User: The target is ribosomal protein eL30 from Euryarchaeota: MDVNREIKRTVDTGKVILGTNKSINSLKTGNAKMIIYTQNCPKSIKEDILYYSKISSIPILEFGGTSLELGTVCGKPFLVSVMAVMSPGESNILSGGKVYGN

The starting antibody Fv is: VH: QVQLVQSGAEVKKPGASVKVSCKASGYNIRDESTNWVRQATGQGLEWMGGMYALYGLTGYAQKFQGRVTMTTNTAISTAYMELSSLRSEDTAVYYCVRGIYRDTFSQDDNYFEPWGQGTLVTVSS VL: QSVLTQPPSASGTPGQRVTISCSGSSSNIEINDVSWYQQLPGTAPKLLIYSNNKRPSGVPDRFSGSKSGTSASLAIGGLQSEDEADYYCAADDSSGSSAVVFGGGTRLTVL

Structure prediction before any mutation:
């Protein structure tokens, strides 16, 4: 899977939330289909994402780059550190995720 | 004081291009997003796109993709918006605005301030 | 046709409380924060409310914002003559070719 291509396709044809707090809130409520977070995400935020992913059984994907690279992939004029996939649209992004834990 | 000052009004013919400038003061234009919003006479606000100069990130509204280019000359603290293949429907006041997009891992902010004074672009034959 | 729907006009008398609605969808207001802008006649817009309900420094506390489901509301208490302006809501739209979307604007008249 070309993760960058599938993220772009998700943004273009699906529905996404961009932003750390909004994305984690969608994870907490069980509404997100997947959470994507950057390599440079702080440990405390990663721990929150992992914890709520386990509780909600929502897959997560660590993006193999920085918030700059993710912002570029999303086609946005701002950095993106954490995003939620609400609908994958025409992408295969959901097959790239993992439910952390047991 | 943080402010944005735009270039003066323009009159253009259909098919031409226009380039509006936006000079920032009171902050480093490189470190913040500059966005462009237009308003046709008696109409509402329409986001055209934005650019984050430090990282060369751009995002354009689909309606303007292929016709708009947003650039920044950080040495003179000036952002530019160029719109090509002008039509009469492009007659509007064009605003530059600083976009506050802060994803600090503890807070998400997404809003516009301050706004430039606006530049009237009139497209007529 | 704006993506976010506002009433085209609103009115009130000095001292009254007025609300301005902003109707969106599950792809914008429901999942993304709302901001509000005041545009006085002949001037550029000015930020009034961000993050649904927060006021920037210098905005009187008689201005307040709220959000519920796919709708947002701006309330103006203790209406004053200087509040006569156009008001716009805005939010990100997360569907397809994601963009910032504005409401069509509401012209507030103070009688």
């Amino acid at each position: 899977m070309d993760v960058n291509r599938e993220i772009k396709r998700t943004v273009d044809t699906g529905k996404v939330i961009l932003g750390t707090n909004k994305s984690i809130n969608s994870l907490k409520t069980g509404n997100a289909k997947m959470i994507i977070y950057t390599q440079n995400c702080p440990k405390s935020i990663k721990e929150d994402i992992l914890y709520y992913s386990k509780i909600s059984s929502i897959p997560i994907l660590e993006f193999g780059g920085t918030s700059l690279e993710l912002g570029t992939v999303c086609g946005k004029p701002f950095l993106v550190s954490v995003m939620a996939v609400m609908s994958p649209g025409e992408s295969n992004i959901l097959s790239g995720g993992k439910v952390y834990g047991n | 004081q943080v402010q944005l000052v735009q270039s003066g009004a323009e009159v253009k013919k259909p098919g031409a291009s226009v380039k509006v400038s936006c000079k920032a003061s009171g902050y480093n234009i490189r470190d913040e997003s500059t966005n462009w919003v237009r308003q046709a006479t008696g109409q509402g606000l329409e986001w055209m796109g934005g650019m984050y100069a430090l990282y060369g990130l751009t995002g354009y509204a689909q309606k303007f993709q292929g016709r708009v280019t947003m650039t920044t000359n950080t040495a003179i603290s000036t952002a530019y918006m160029e719109l090509s293949s002008l039509r009469s429907e492009d007659t509007a006041v064009y605003y530059c605005v600083r976009g506050i997009y802060r994803d600090t891992f503890s807070q998400d902010d997404n809003y516009f301030e301050p706004w430039g004074q606006g530049t009237l672009v009139t497209v007529s034959s | 046709q704006s993506v976010l729907t506002q009433p085209p006009s609103a009115s009130g008398t000095p001292g009254q409380r007025v609300t301005i609605s902003c109707s969106g969808s599950s792809s914008n207001i429901e999942i993304n924060d709302v901001s509000w802008y005041q545009q006085l006649p002949g001037t550029a817009p000015k930020l009034l409310i961000y993050s649904n309900n927060k006021r920037p420094s210098g905005v009187p506390d008689r201005f307040s914002g709220s959000k519920s489901g796919t709708s947002a509301s701006l309330a103006i208490g203790g209406l004053q003559s200087e509040d006569e302006a156009d008001y716009y809501c805005a939010a990100d739209d997360s569907s397809g070719s994601s963009a910032v979307v504005f409401g069509g604007g509401t012209r507030l008249t103070v009688l």

Where do they meet?

Model: The heavy chain (HC) covers target L68, T72 and P77 to L79, and its CDR-H3 reaches G19 to K22 and I45. The light chain (LC) lies along the target strand K15 to I17. Antibody residues carry HC or LC, the rest are the target's, and numbering is sequential along each chain. Every structure and binding effect here is computed, not measured.

User: What does HC T58E do?

Model: HC T58, in CDR-H2, only grazes G75, K76 and P77. The replacement is predicted to be neutral. Glutamate stays equally peripheral, and the starting design remains the reference, the best so far, on which each mutant is built.

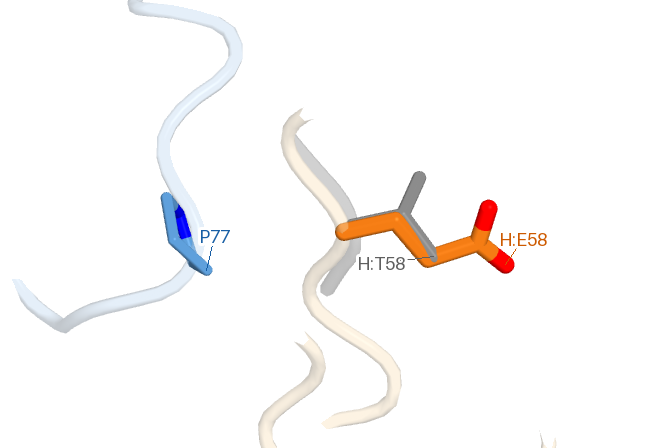
HC T58E beside target P77, with the old side chain gray, the new one orange and target residues blue. The close-ups each come from a single predicted structure, whose polar contacts are dashed; only those that persist from model to model count as bonds in the text.

User: And HC Y101W?

Model: HC Y101, in CDR-H3, rests against F78. By the model, the mutant is about as likely to bind, so tyrosine stays. Tryptophan also meets F78, suggesting that either ring serves.

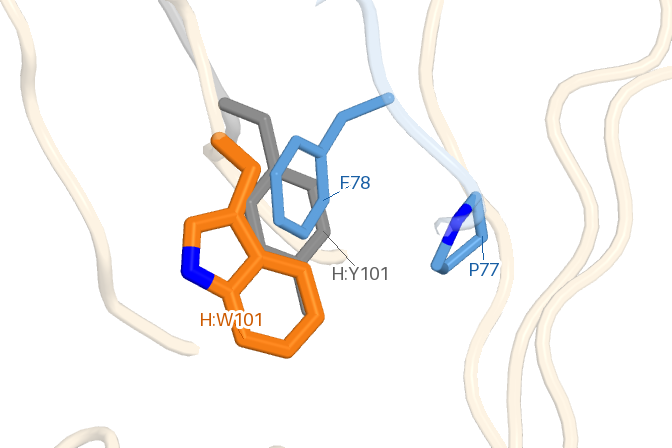
HC Y101W with target P77 and F78.

User: What about LC N32L?

Model: LC N32, in CDR-L1, brushes K22. The replacement is predicted to improve binding and enters the reference. Leucine lies against I17, while neighboring LC D33 gains a salt bridge to K22. The hydrophobic contact and charge pair probably both help.

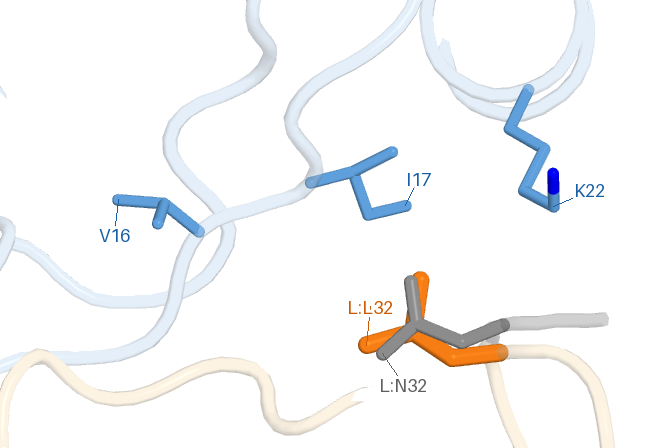
LC N32L with target V16, I17 and K22.

User: How does LC D33P fare?

Model: LC D33 leans on K22 and forms that salt bridge. Proline is computed to be unfavorable. It still touches K22 but cannot pair with its charge, and a new bridge from LC D92 apparently does not compensate.

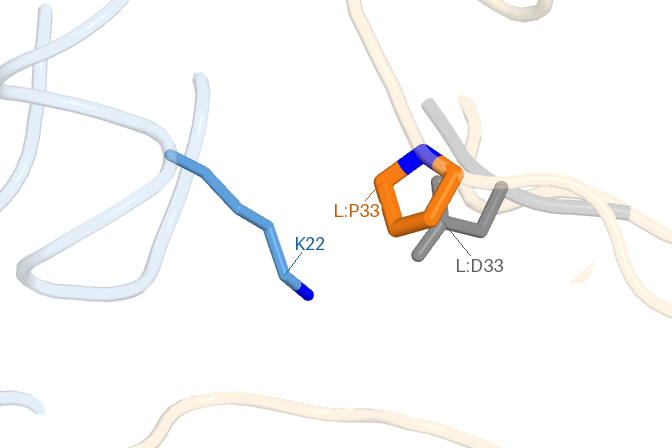
LC D33P with target K22.

User: Suppose HC G50F and LC S94F come together?

Model: HC G50, in CDR-H2, skims P77. LC S94, in CDR-L3, touches K15 and shares a backbone hydrogen bond with V16. This mutant is far less likely to bind, by the model. No reliable arrangement of the complex emerges. The rings may be too bulky, but neither can be blamed individually.

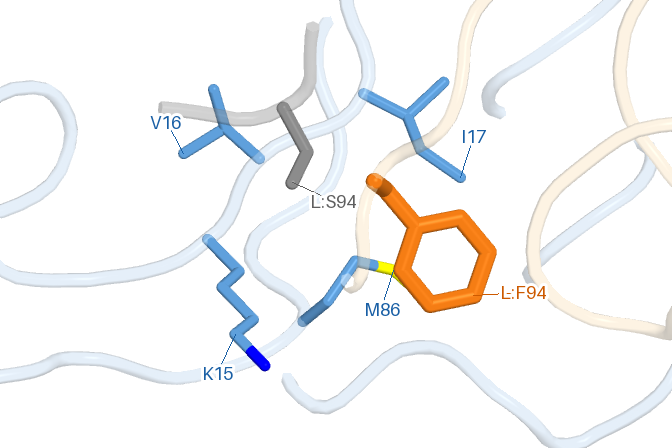
LC S94F with target K15, V16, I17 and M86.

User: What happens with HC D103A?

Model: HC D103, in CDR-H3, sits against G19 and T20, hydrogen bonding to the T20 side chain and the backbones of T20 and S81. Alanine is predicted to impair binding. It makes no lasting target contact, and losing the carboxylate's hydrogen bonds is the likely cost.

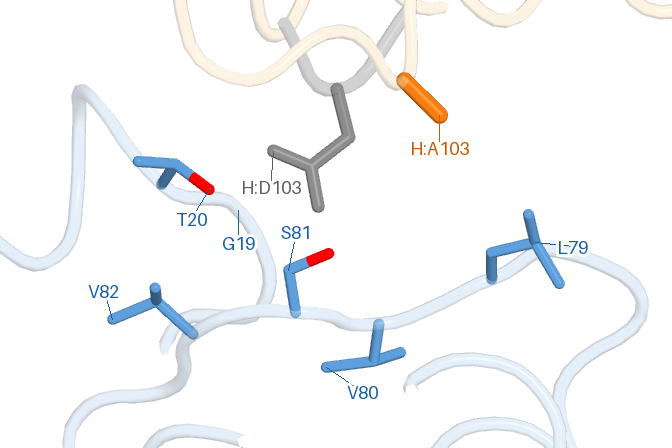
HC D103A with target G19, T20 and L79 to V82.

User: And HC N35R with LC S26T?

Model: HC N35, in CDR-H1, hardly reaches P77, while LC S26, in CDR-L1, hydrogen bonds to K15. The pair is predicted to be deleterious. Arginine merely grazes F78, and threonine loses the K15 bond. Either that loss or a poorly accommodated arginine could be responsible.

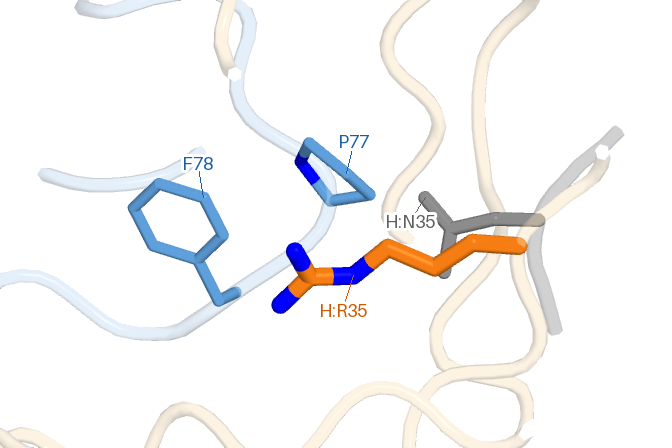
HC N35R with target P77 and F78.

User: What about HC F105Y with LC S95T?

Model: HC F105, in CDR-H3, contacts I45 and hydrogen bonds through its backbone to N21. LC S95, in CDR-L3, lightly touches V11, G14 and K76. Together the replacements are computed to be favorable, and both join the reference. Tyrosine keeps the old contacts, adds I24 and D48, and hydrogen bonds to D48, while threonine remains marginal. A hydroxyl-bearing ring plausibly suits this hydrophobic patch with its acidic edge, though neither replacement is tested alone.

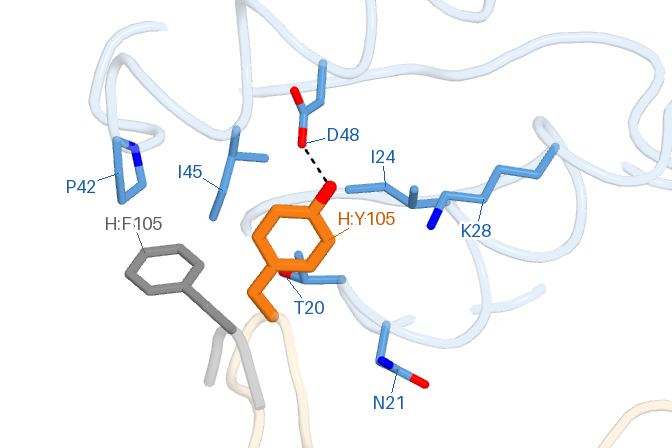
HC F105Y with target residues including N21, I24, I45 and D48.

User: What does HC S106G do?

Model: HC S106, next along CDR-H3, has only a faint contact with N21. The model makes this mutant less likely to bind. Glycine's backbone bonds to N21, but HC Y105 loses its own bond there. Added flexibility may unsettle the loop.

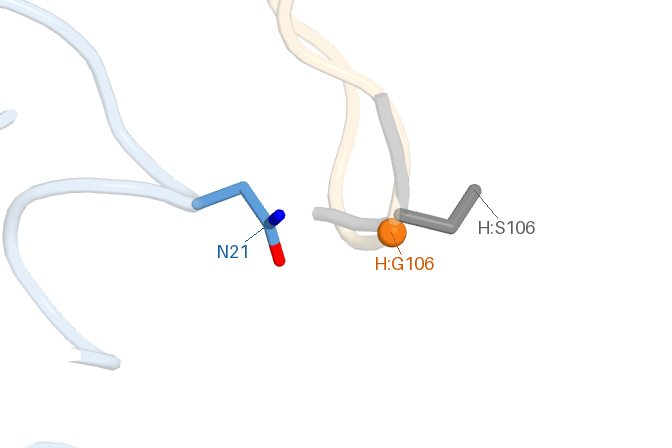
HC S106G with target N21.

User: And LC A99V?

Model: LC A99, in CDR-L3, just reaches K76. Valine is predicted to improve binding greatly, making this mutant the reference. It nestles against K76 and F78, probably filling space that alanine leaves open. Elsewhere, HC L57 gains contact with G71, and framework residue HC Q62 hydrogen bonds to the D12 backbone.

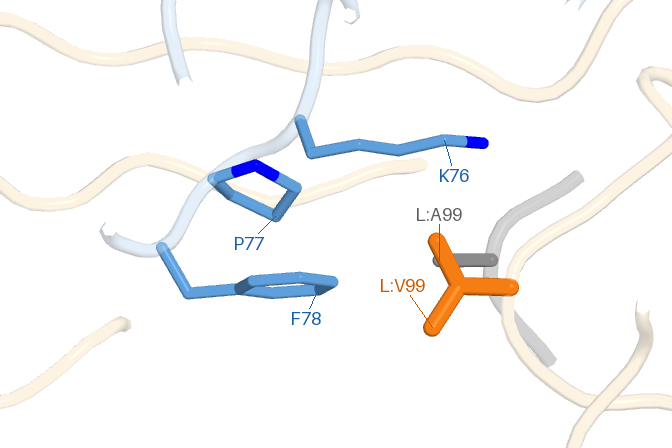
LC A99V with target K76, P77 and F78.

User: How about LC G96A?

Model: In the reference, LC G96 of CDR-L3 shares a backbone hydrogen bond with V11. Alanine is computed to be strongly unfavorable. It touches D12, but the V11 bond disappears, as does the bond from HC Q62 to D12. This close approach may leave no room for a methyl group.

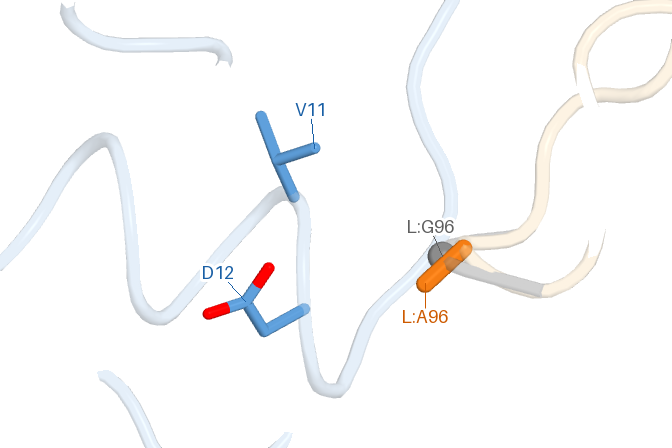
LC G96A with target V11 and D12.

User: What comes of LC S98G?

Model: LC S98, in the same loop, skims K76. The replacement is predicted to be highly deleterious. Glycine gains a backbone hydrogen bond to K76, while HC L57, HC Q62 and HC D103 lose contacts. The local contacts do not explain so large an effect; serine may support the loop's shape.

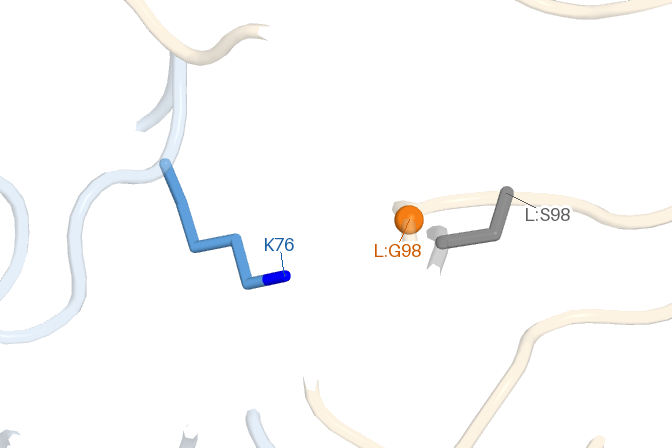
LC S98G with target K76.

User: And LC L32Q?

Model: LC L32 rests on I17. Glutamine is predicted to impair binding severely. It only brushes V16, I17 and K22. Since both asparagine and glutamine fare worse than leucine, this position appears to favor a hydrophobic partner for I17.

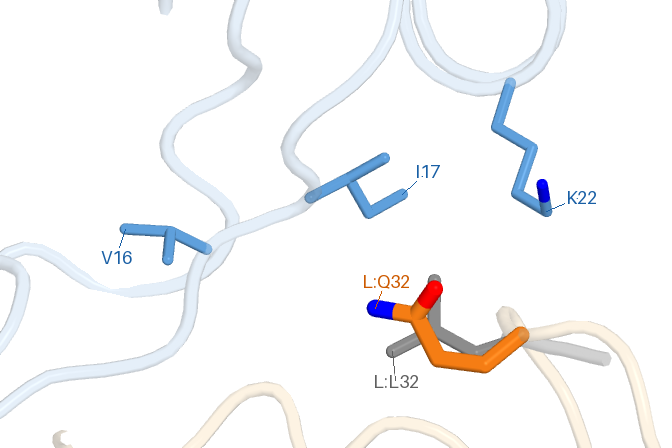
LC L32Q with target V16, I17 and K22.

User: What if HC Y105G accompanies LC D33G?

Model: HC Y105 engages N21, I24, I45 and D48, and LC D33 pairs with K22. By the model, this mutant is much less likely to bind. HC G105 keeps only the backbone bond to N21, and LC G33 scarcely meets K22. Losing the ring and the salt bridge probably both matter, in unknown proportions.

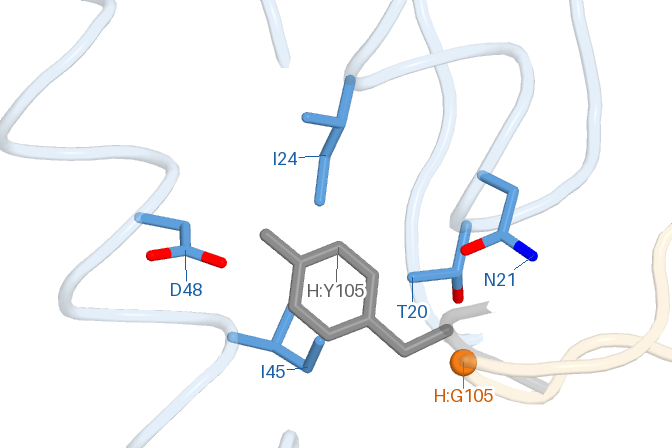
HC Y105G with target T20, N21, I24, I45 and D48.

User: How does LC S94T fare?

Model: LC S94 bonds backbone to backbone with V16. Threonine is computed to be very unfavorable. That bond gives way to glancing contacts with V11, K15, V16 and K76, and LC V99 no longer sits against K76. The branched side chain may push CDR-L3 out of line with the target strand.

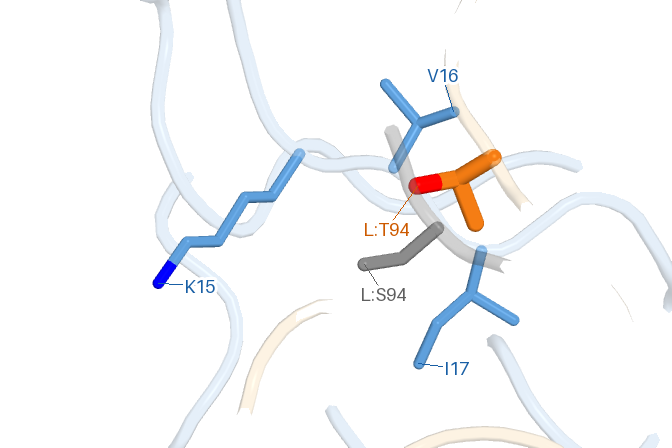
LC S94T with target K15, V16 and I17.

User: Which design is best overall?

Model: The one carrying HC F105Y, LC N32L, LC S95T and LC A99V. By the model, it is far more likely to bind than the start, and its interface is predicted with confidence.

Its sequence is: VH: QVQLVQSGAEVKKPGASVKVSCKASGYNIRDESTNWVRQATGQGLEWMGGMYALYGLTGYAQKFQGRVTMTTNTAISTAYMELSSLRSEDTAVYYCVRGIYRDTYSQDDNYFEPWGQGTLVTVSS VL: QSVLTQPPSASGTPGQRVTISCSGSSSNIEILDVSWYQQLPGTAPKLLIYSNNKRPSGVPDRFSGSKSGTSASLAIGGLQSEDEADYYCAADDSTGSSVVVFGGGTRLTVL

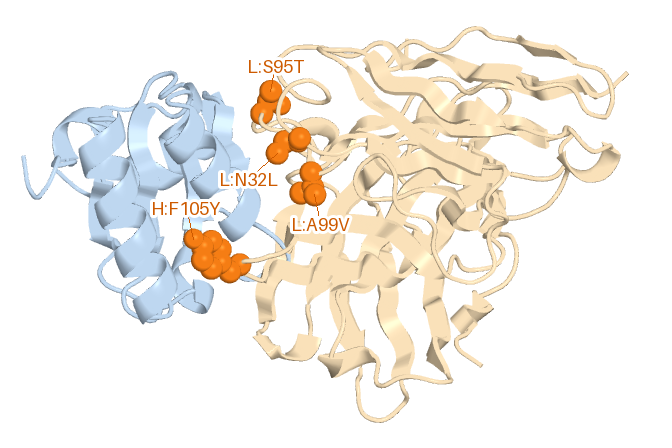
The whole final complex, with the target pale blue, the binder pale orange and side chains that differ from the start as orange spheres.

User: What does this target want from a binder?

Model: The predictions favor hydrophobic cover around the K76 to L79 loop: valine at LC 99 and an aromatic ring at HC 101, alongside HC Y52, HC Y55 and HC L57, which are not varied here. They also favor leucine at LC 32 against I17, aspartate at LC 33 for K22, and aspartate at HC 103 for T20. Tyrosine at HC 105, seen only together with LC T95, appears to suit I24, I45 and D48.

In CDR-L3, they favor small residues, LC S94 and LC G96, whose backbones bond to V16 and V11. They argue against enlarging those two, placing a polar amide at LC 32, removing either aspartate, or putting glycine at HC 106 or LC 98, even though those serines hardly contact the target.